# Mutating a minibinder against a DUF2573 domain-containing protein

A proline set within a helix marked the binding site on the target, a DUF2573 domain-containing protein from Bacillaceae. The site also held alanines, methionines and tyrosines, along with lysines and arginines.

Target sequence: MEQTTFVKQLEALLEKYAELLVGQSDEETTEKVKMYALYTHIAKTMPALAQHWNALYPDAKNEMKALMLEIKRLNEQKRQSGDSSR

Starting 81-residue minibinder: DDELIEEAIDIMFDFYDILFDDDLSNEEKKEIAREYAERLQELYEEAQERYEDGEIGESDVDFVRNLYDFVMDIYFKVILQ

Folding the sequences together gives this model.
């Protein structure tokens, strides 16, 4: 019961984070923002792990590049609509 | 626009490729990593000029600056320490 409540409350935080970052909080977009944020954190705090993963899975590395570009484009679209989170 | 942003992302990932290359000495890693950081700094300067000329938006400049700052943080953590 408590673990289920915690998970729901944490997901609400992540949905709000996605809404503030890219203007959308549907399930697919929220998952993309979560993956982007976690990869970025790993790359910053554990660069050897990120590099090893990039080398092991070059297709996934390319998908991560595409994800970063997508998040940037979505954030730009949100800013242009007047809801910028400068 | 997209080409400048894509180049910045590519430079960041190429920077990661050399960080842990077993075939490079620490001095070779340091020199090559500095070259990648300089390329990203040049992109940031180009982004600033295009922004001042009205060719791209502030969000593009901010993105490149954030990638430059990110790469420099890793450079200090892995190469200079």
């Amino acid at each position: 019961m408590e673990q289920t409540t915690f998970v729901k409350q944490l997901e609400a935080l992540l949905e709000k984070y996605a809404e503030l970052l890219v203007g959308q909080s549907d399930e697919e977009t929220t998952e993309k923002v979560k993956m982007y944020a976690l990869y970025t954190h790993i790359a910053k705090t554990m660069p050897a792990l990120a590099q090893h993963w990039n080398a092991l899975y070059p297709d996934a590395k390319n998908e991560m590049k595409a994800l970063m570009l997508e998040i940037k484009r979505l954030n730009e679209q949100k800013r242009q609509s007047g809801d910028s989170s400068r | 626009d997209d080409e400048l942003i894509e180049e910045a992302i590519d430079i960041m990932f190429d920077f990661y490729d050399i960080l842990f290359d077993d075939d490079l000495s620490n001095e070779e890693k340091k020199e090559i990593a500095r070259e990648y950081a300089e390329r990203l700094q040049e992109l940031y300067e180009e982004a600033q000029e295009r922004y001042e000329d009205g060719e791209i938006g502030e969000s593009d400049v901010d993105f490149v600056r954030n990638l430059y700052d990110f790469v420099m943080d890793i450079y200090f953590k892995v190469i200079l320490q």

All structures and effects on binding described here were computationally predicted, not measured in a laboratory.

At the start, the binder's first helix ran from target Arg73 past Met68 toward the proline, Pro47, while its third helix met target Lys72 and Lys44. Each step mutated the baseline, meaning the best design so far, and was compared with it.

## 1. Phe13 to Trp and Tyr16 to His

Mutating Phe13 to Trp and Tyr16 to His made predicted binding far weaker. Both sat in the first helix, where Phe13 had nestled among target Tyr39, Lys61, Met64, Lys65 and Met68, and Tyr16 had hydrogen-bonded to the backbone of target Ala43. The variant could not be placed reliably, and the two effects could not be separated.

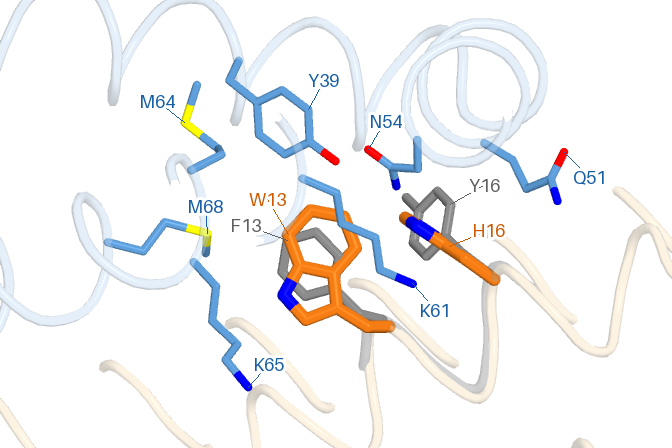
Phe13 to Trp and Tyr16 to His, with old side chains gray, new ones orange and target residues, including Tyr39, Gln51 and Met68, blue. Each close-up shows one of several predicted models, with close polar atoms joined by dashes; the text follows the consensus of the predictions, so the two can differ.

## 2. Glu58 to Asp and Phe70 to Thr

With Glu58 to Asp and Phe70 to Thr, the design scored about level with the baseline, which was retained. In the third helix, Thr70 kept the phenylalanine's contact with target Lys44 but lost Ala43. Asp58 grazed target Arg79, whereas Glu58 had lacked a steady partner. The ring at position 70 therefore appeared dispensable.

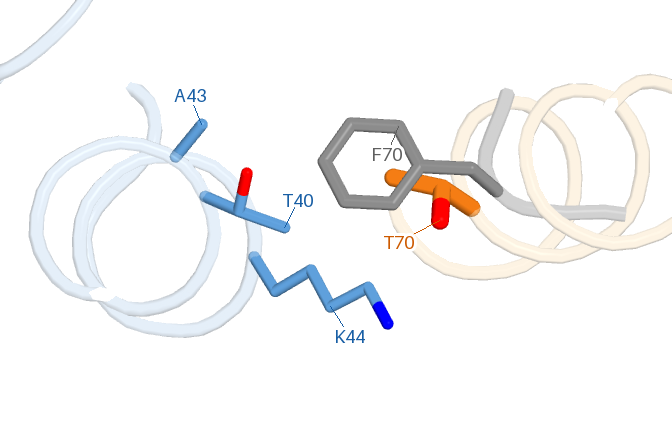
Phe70 to Thr beside target Thr40, Ala43 and Lys44.

## 3. Tyr16 to Ile and Gly57 to Ser

The predicted effect of Tyr16 to Ile with Gly57 to Ser was positive, and both were carried forward. Ile16 gave up the tyrosine's contacts with target Ala43 and Pro47 and lay against Ala50 and Gln51. Ser57, in a loop, gained a hydrogen bond to target Glu76, as did binder Asp17 to target Asn54. A compact nonpolar residue may have suited the Ala50 surface, although either mutation could have supplied the gain.

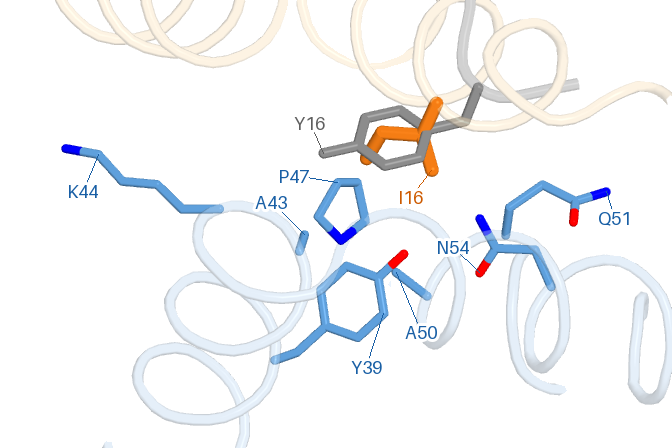
Tyr16 to Ile among target Ala43, Pro47, Ala50 and Gln51.

## 4. Ile74 to Ala and Lys77 to Leu

The variant carrying Ile74 to Ala and Lys77 to Leu scored far below the baseline. Near the end of the third helix, Ile74 had covered target Lys44 and Pro47, while Lys77 only brushed target Lys44 and Thr45. No dependable binding arrangement emerged. Lost nonpolar cover over the proline was a plausible cause, but was not tested alone.

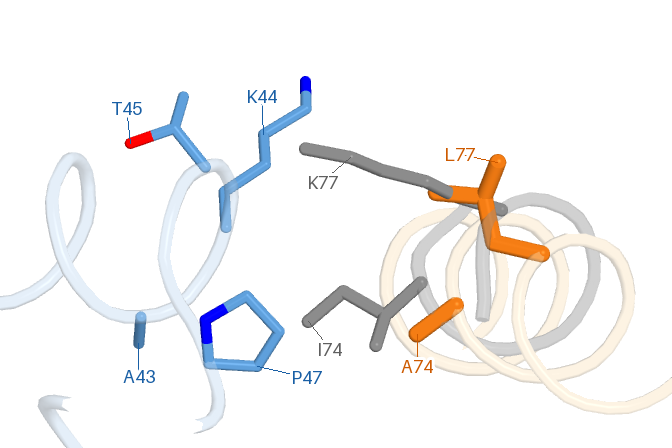
Ile74 to Ala and Lys77 to Leu near target Lys44, Thr45 and Pro47.

## 5. Ser59 to Arg

Ser59 to Arg weakened predicted binding. Early in the third helix, the serine had hydrogen-bonded to target Lys72 and Glu76 and rested against Arg79. Arginine lost these contacts and brought its positive charge near target Lys78 and Arg79, where it was probably repelled. Binder Ser57 also lost its hydrogen bond to target Glu76.

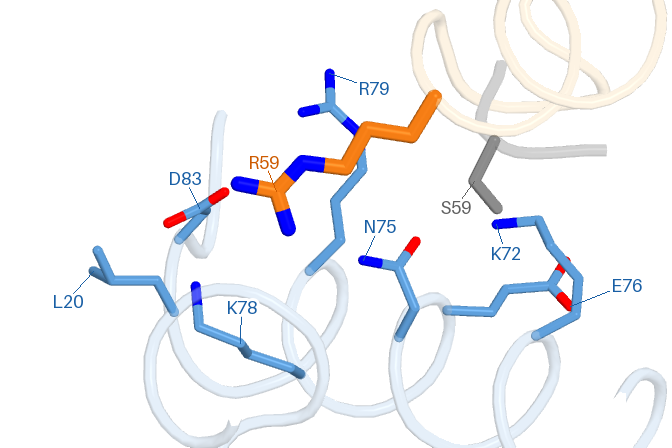
Ser59 to Arg with target Lys72, Glu76, Lys78 and Arg79.

## 6. Ser59 to Gln

Ser59 to Gln scored below the baseline. Glutamine hydrogen-bonded to target Arg79, but the serine's bonds disappeared, as did those from binder Ser57 to target Glu76 and binder Asp17 to target Asn54. Since glutamine is neutral, side-chain length seemed to matter here, beyond any effect of charge.

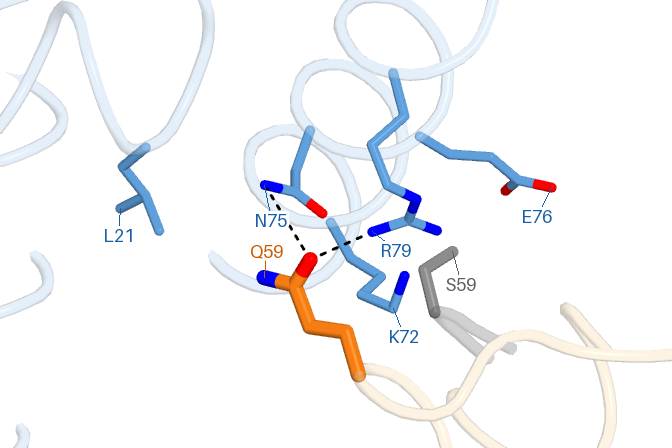
Ser59 to Gln with target Lys72, Asn75, Glu76 and Arg79.

## 7. Ser59 to Ala and Asn66 to Phe

Mutating Ser59 to Ala and Asn66 to Phe made predicted binding far stronger, and this variant became the baseline. Ala59 fitted against target Glu76 and Arg79 without the serine's hydrogen bonds. Farther along the third helix, Phe66 reached target Thr40, whereas asparagine had made no lasting contact. A close fit at 59 and added nonpolar surface at 66 may both have contributed.

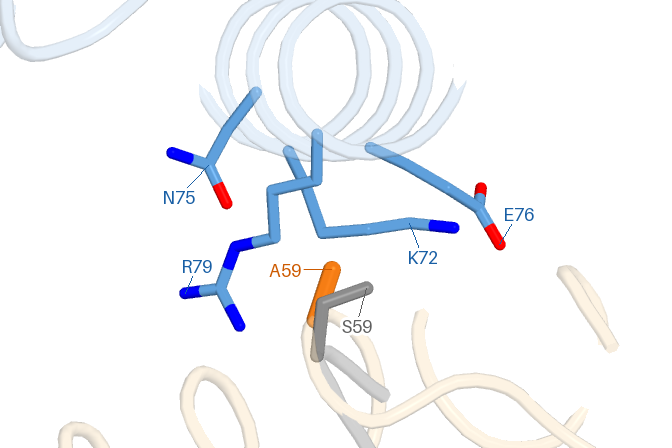
Ser59 to Ala facing target Lys72, Glu76 and Arg79.

## 8. Ile16 to Thr and Phe20 to Trp

Together, Ile16 to Thr and Phe20 to Trp were expected to hurt greatly. Thr16 still touched target Ala50 and Gln51. In the loop after the first helix, Trp20 kept target Ala48 and Gln51 but lost Pro47. These modest contact changes did not fully explain the drop, though threonine's polar hydroxyl or the larger ring may have fitted poorly.

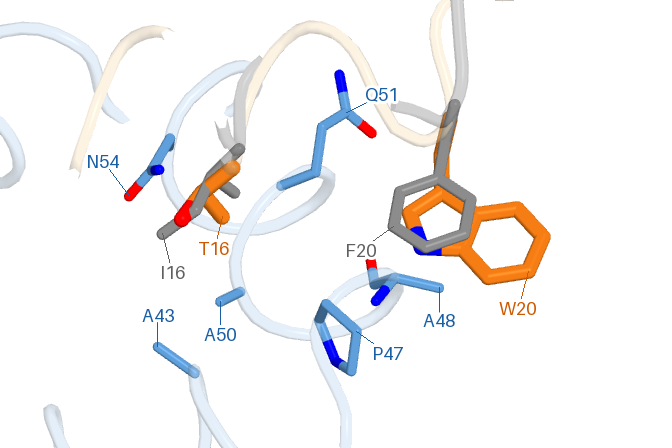
Ile16 to Thr and Phe20 to Trp beside target Pro47, Ala48, Ala50 and Gln51.

## 9. Ile9 to Val

Ile9 to Val had a strongly negative predicted effect. This first-helix position stayed against target Lys65 and Leu69 but no longer reached Met68. Binder Asp2, Ile5 and Phe13 also lost contact with target Arg73, Leu69 and Asn54, respectively. Removing a single carbon apparently loosened the fit along the helix.

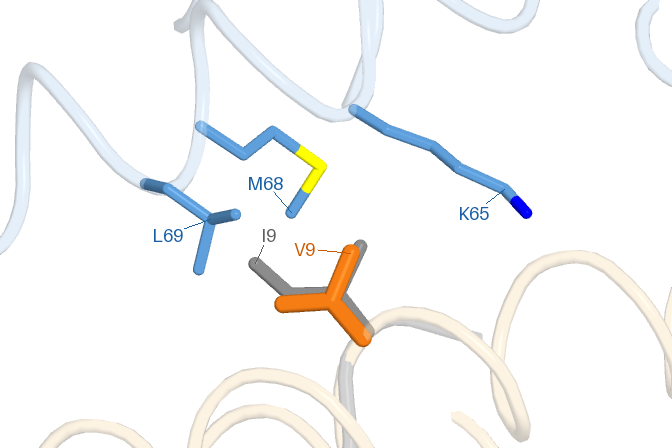
Ile9 to Val against target Lys65, Met68 and Leu69.

## 10. Phe63 to Ile

Phe63 to Ile scored far below the baseline. The phenylalanine had extended from the third helix onto target Met68 and Lys72, and the variant had no reliably modelled position. Isoleucine is also hydrophobic, so the ring's reach or flat shape probably mattered.

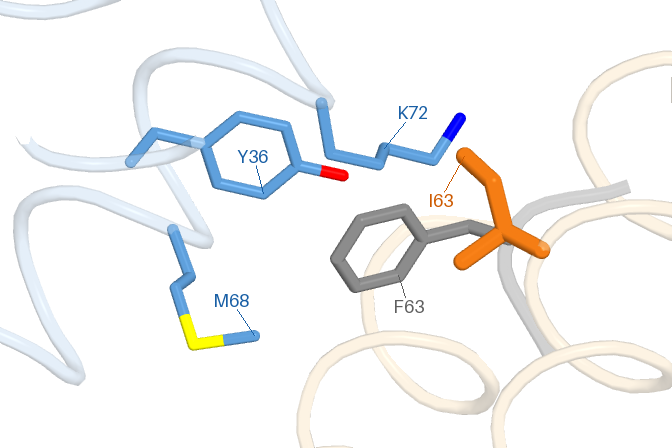
Phe63 to Ile near target Tyr36, Met68 and Lys72.

## 11. Phe13 to Ser and Glu58 to Ala

After Phe13 to Ser and Glu58 to Ala, predicted binding was far weaker. Phe13 had filled the space around target Tyr39, Met64 and Met68, and in this baseline Glu58 formed a salt bridge with target Arg79. The variant's placement was uncertain. Serine was likely too small and polar to replace the ring, but the lost charge may also have counted.

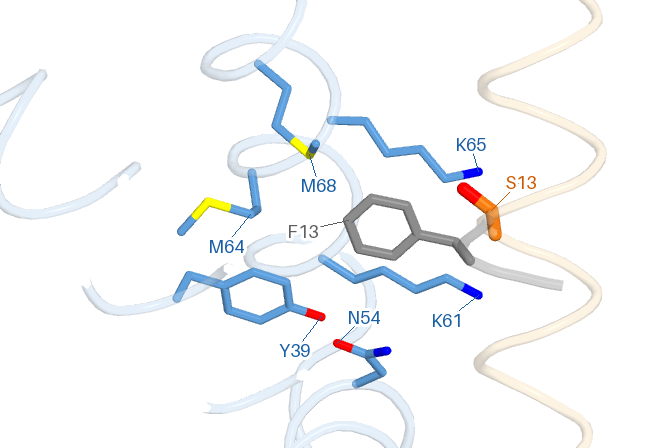
Phe13 to Ser, with the variant overlaid on the earlier design's pose, among target Tyr39, Met64 and Met68.

## 12. Ile16 to His

The predicted effect of Ile16 to His was large and negative. Histidine hydrogen-bonded to the backbone of target Ala43 and touched Pro47 and Gln51, much as the original tyrosine had, but abandoned Ala50. This single mutation suggested that nonpolar packing at Ala50 was worth more than the hydrogen bond.

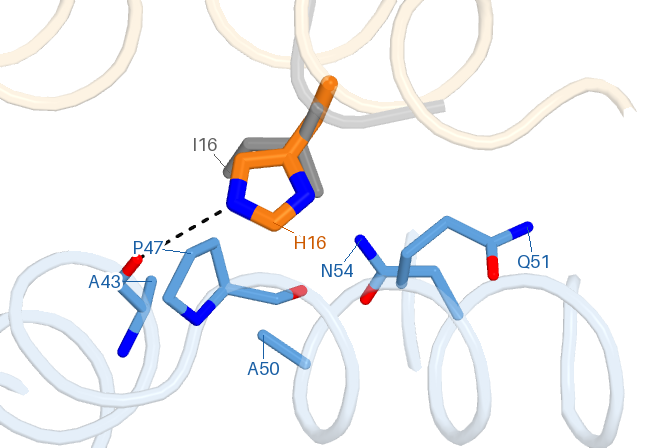
Ile16 to His with target Ala43, Pro47, Ala50 and Gln51.

## 13. Ile16 to Tyr and Asp62 to Pro

Combining Ile16 to Tyr with Asp62 to Pro gave a design that scored far below the baseline. Tyr16 resumed its original contacts and left target Ala50, while Pro62 lost the aspartate's salt bridge to target Arg79. Binder Ala59, Phe63 and Phe66 each lost packing too. Proline lacks a backbone amide hydrogen and may have distorted the third helix, although its share of the loss was unknown.

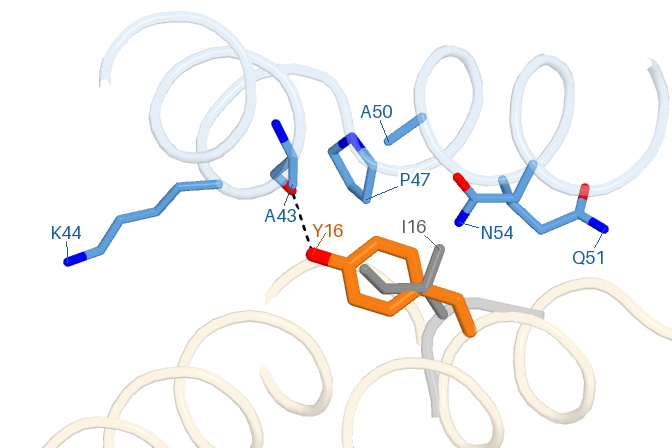
Ile16 to Tyr beside target Ala43, Pro47, Ala50 and Gln51.

## 14. Asp60 to Asn and Ile74 to Lys

Asp60 to Asn paired with Ile74 to Lys was expected to hurt. The Asp60 salt bridge to target Lys72 gave way to a hydrogen bond with that residue's backbone. Lys74 only skimmed target Pro47 and lost the isoleucine's packing against Lys44. Either third-helix change could have accounted for the decline.

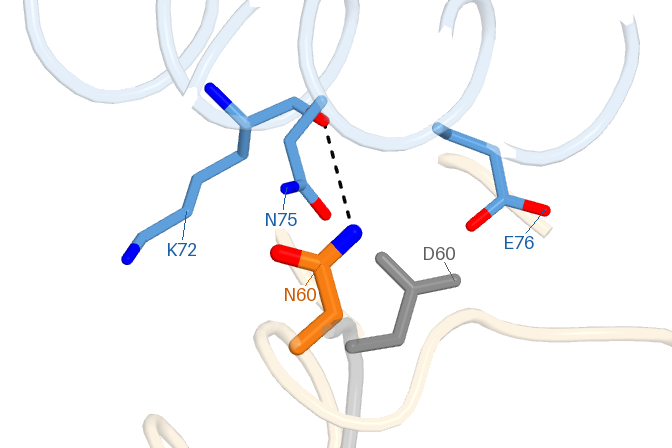
Asp60 to Asn, with the old binder overlaid on the new pose, near target Lys72, Asn75 and Glu76.

## 15. Asp60 to Thr

With Asp60 to Thr alone, predicted binding was weaker. Threonine hydrogen-bonded to target Lys72, which lost its salt bridges to both binder Asp60 and Asp2. A negative charge at position 60 thus seemed worthwhile despite the like charge of nearby target Glu76.

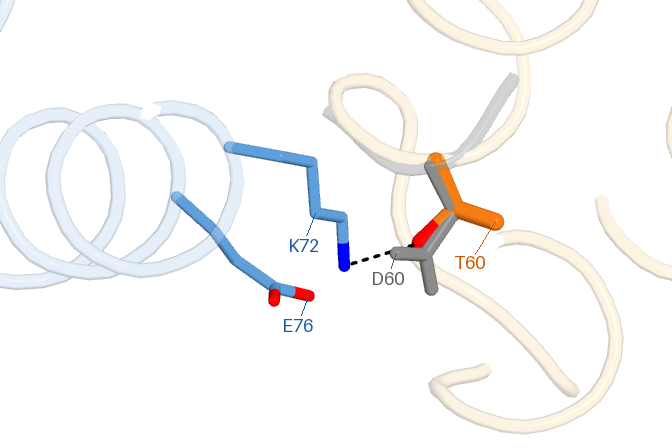
Asp60 to Thr beside target Lys72 and Glu76.

## 16. Phe13 to Trp and Ala59 to Tyr

Phe13 to Trp with Ala59 to Tyr had a strongly negative predicted effect. Trp13 hydrogen-bonded to target Tyr39 but lost Asn54, Met64 and Met68. Tyr59 left target Glu76 and Arg79 for Leu21, Lys72 and Asn75, with a hydrogen bond to Tyr36. The added bulk at either position may have shifted the binder, since Ile16 also lost target Ala50 and Asp17 lost its salt bridge to target Lys61.

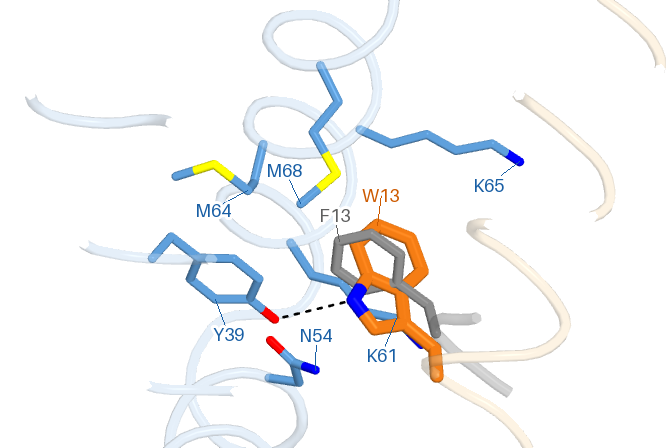
Phe13 to Trp among target Tyr39, Lys61, Met64 and Met68.

## 17. Phe70 to Ile

Phe70 to Ile scored above the baseline and was carried forward. Isoleucine kept target Lys44 while giving up Thr40 and Ala43. Binder Phe66 gained packing against target Tyr36, and Asp60 against target Lys72, although binder Asp2 lost its bridge to that lysine. The smaller side chain may have let its neighbors in the third helix settle more closely.

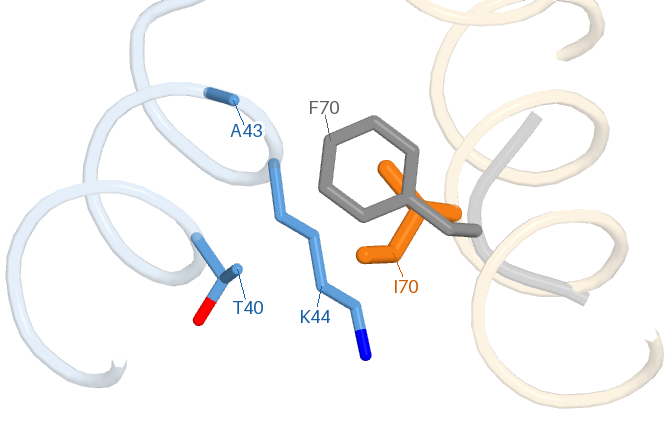
Phe70 to Ile facing target Thr40, Ala43 and Lys44.

## 18. Asp2 to Thr and Phe63 to Trp

Mutating Asp2 to Thr and Phe63 to Trp left predicted binding far weaker. At the start of the first helix, Thr2 lost the salt bridge to target Arg73. Trp63 kept target Tyr36 and Lys72 and added Ile71 and a hydrogen bond to Asn75, but lost Met68. The new contacts apparently did not offset the missing methionine packing, the missing salt bridge, or both.

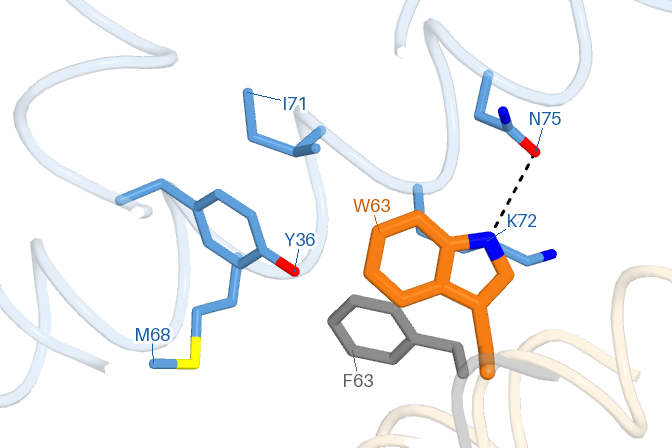
Phe63 to Trp with target Tyr36, Met68, Ile71, Lys72 and Asn75.

## The resulting design and the target's preferences

The best design came from step 17 and scored far above the start, with a confidently predicted interface. It carried Tyr16 to Ile, Gly57 to Ser, Ser59 to Ala, Asn66 to Phe and Phe70 to Ile.

Final sequence: DDELIEEAIDIMFDFIDILFDDDLSNEEKKEIAREYAERLQELYEEAQERYEDGEISEADVDFVRFLYDIVMDIYFKVILQ

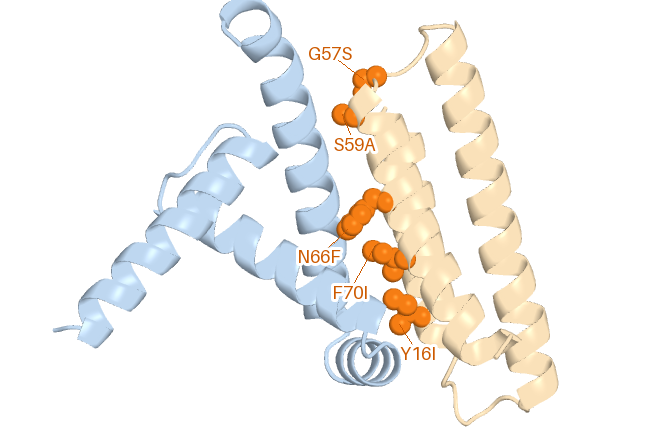
The final complex, with the target pale blue, the binder pale orange and side chains that differ from the start as orange spheres.

The predictions favored a closely fitted nonpolar core: binder Ile9, Phe13 and Phe63 around target Met68, and Ile16 against target Ala50. Single mutations supported positions 9, 16 and 63, as well as isoleucine over phenylalanine at 70. Support came only from paired mutations for Phe13, for Phe66 against target Tyr36 and Thr40, and for Phe20 and Ile74 around target Pro47.

Around that core, the favored binder had a small residue at 59 and an acidic one at 60, facing target Lys72. Its Asp2, Asp10, Asp17, Glu58 and Asp62 paired with other target lysines and arginines. The predictions argued against shortening Ile9, placing polar or aromatic residues at 16, lengthening residue 59 or neutralizing Asp60. Designs with tryptophan at 13, 20 or 63, or proline at 62, also fared poorly, always alongside another mutation. In the core, the predictions preferred nonpolar side chains of matching size and shape to ones that traded packing for a hydrogen bond.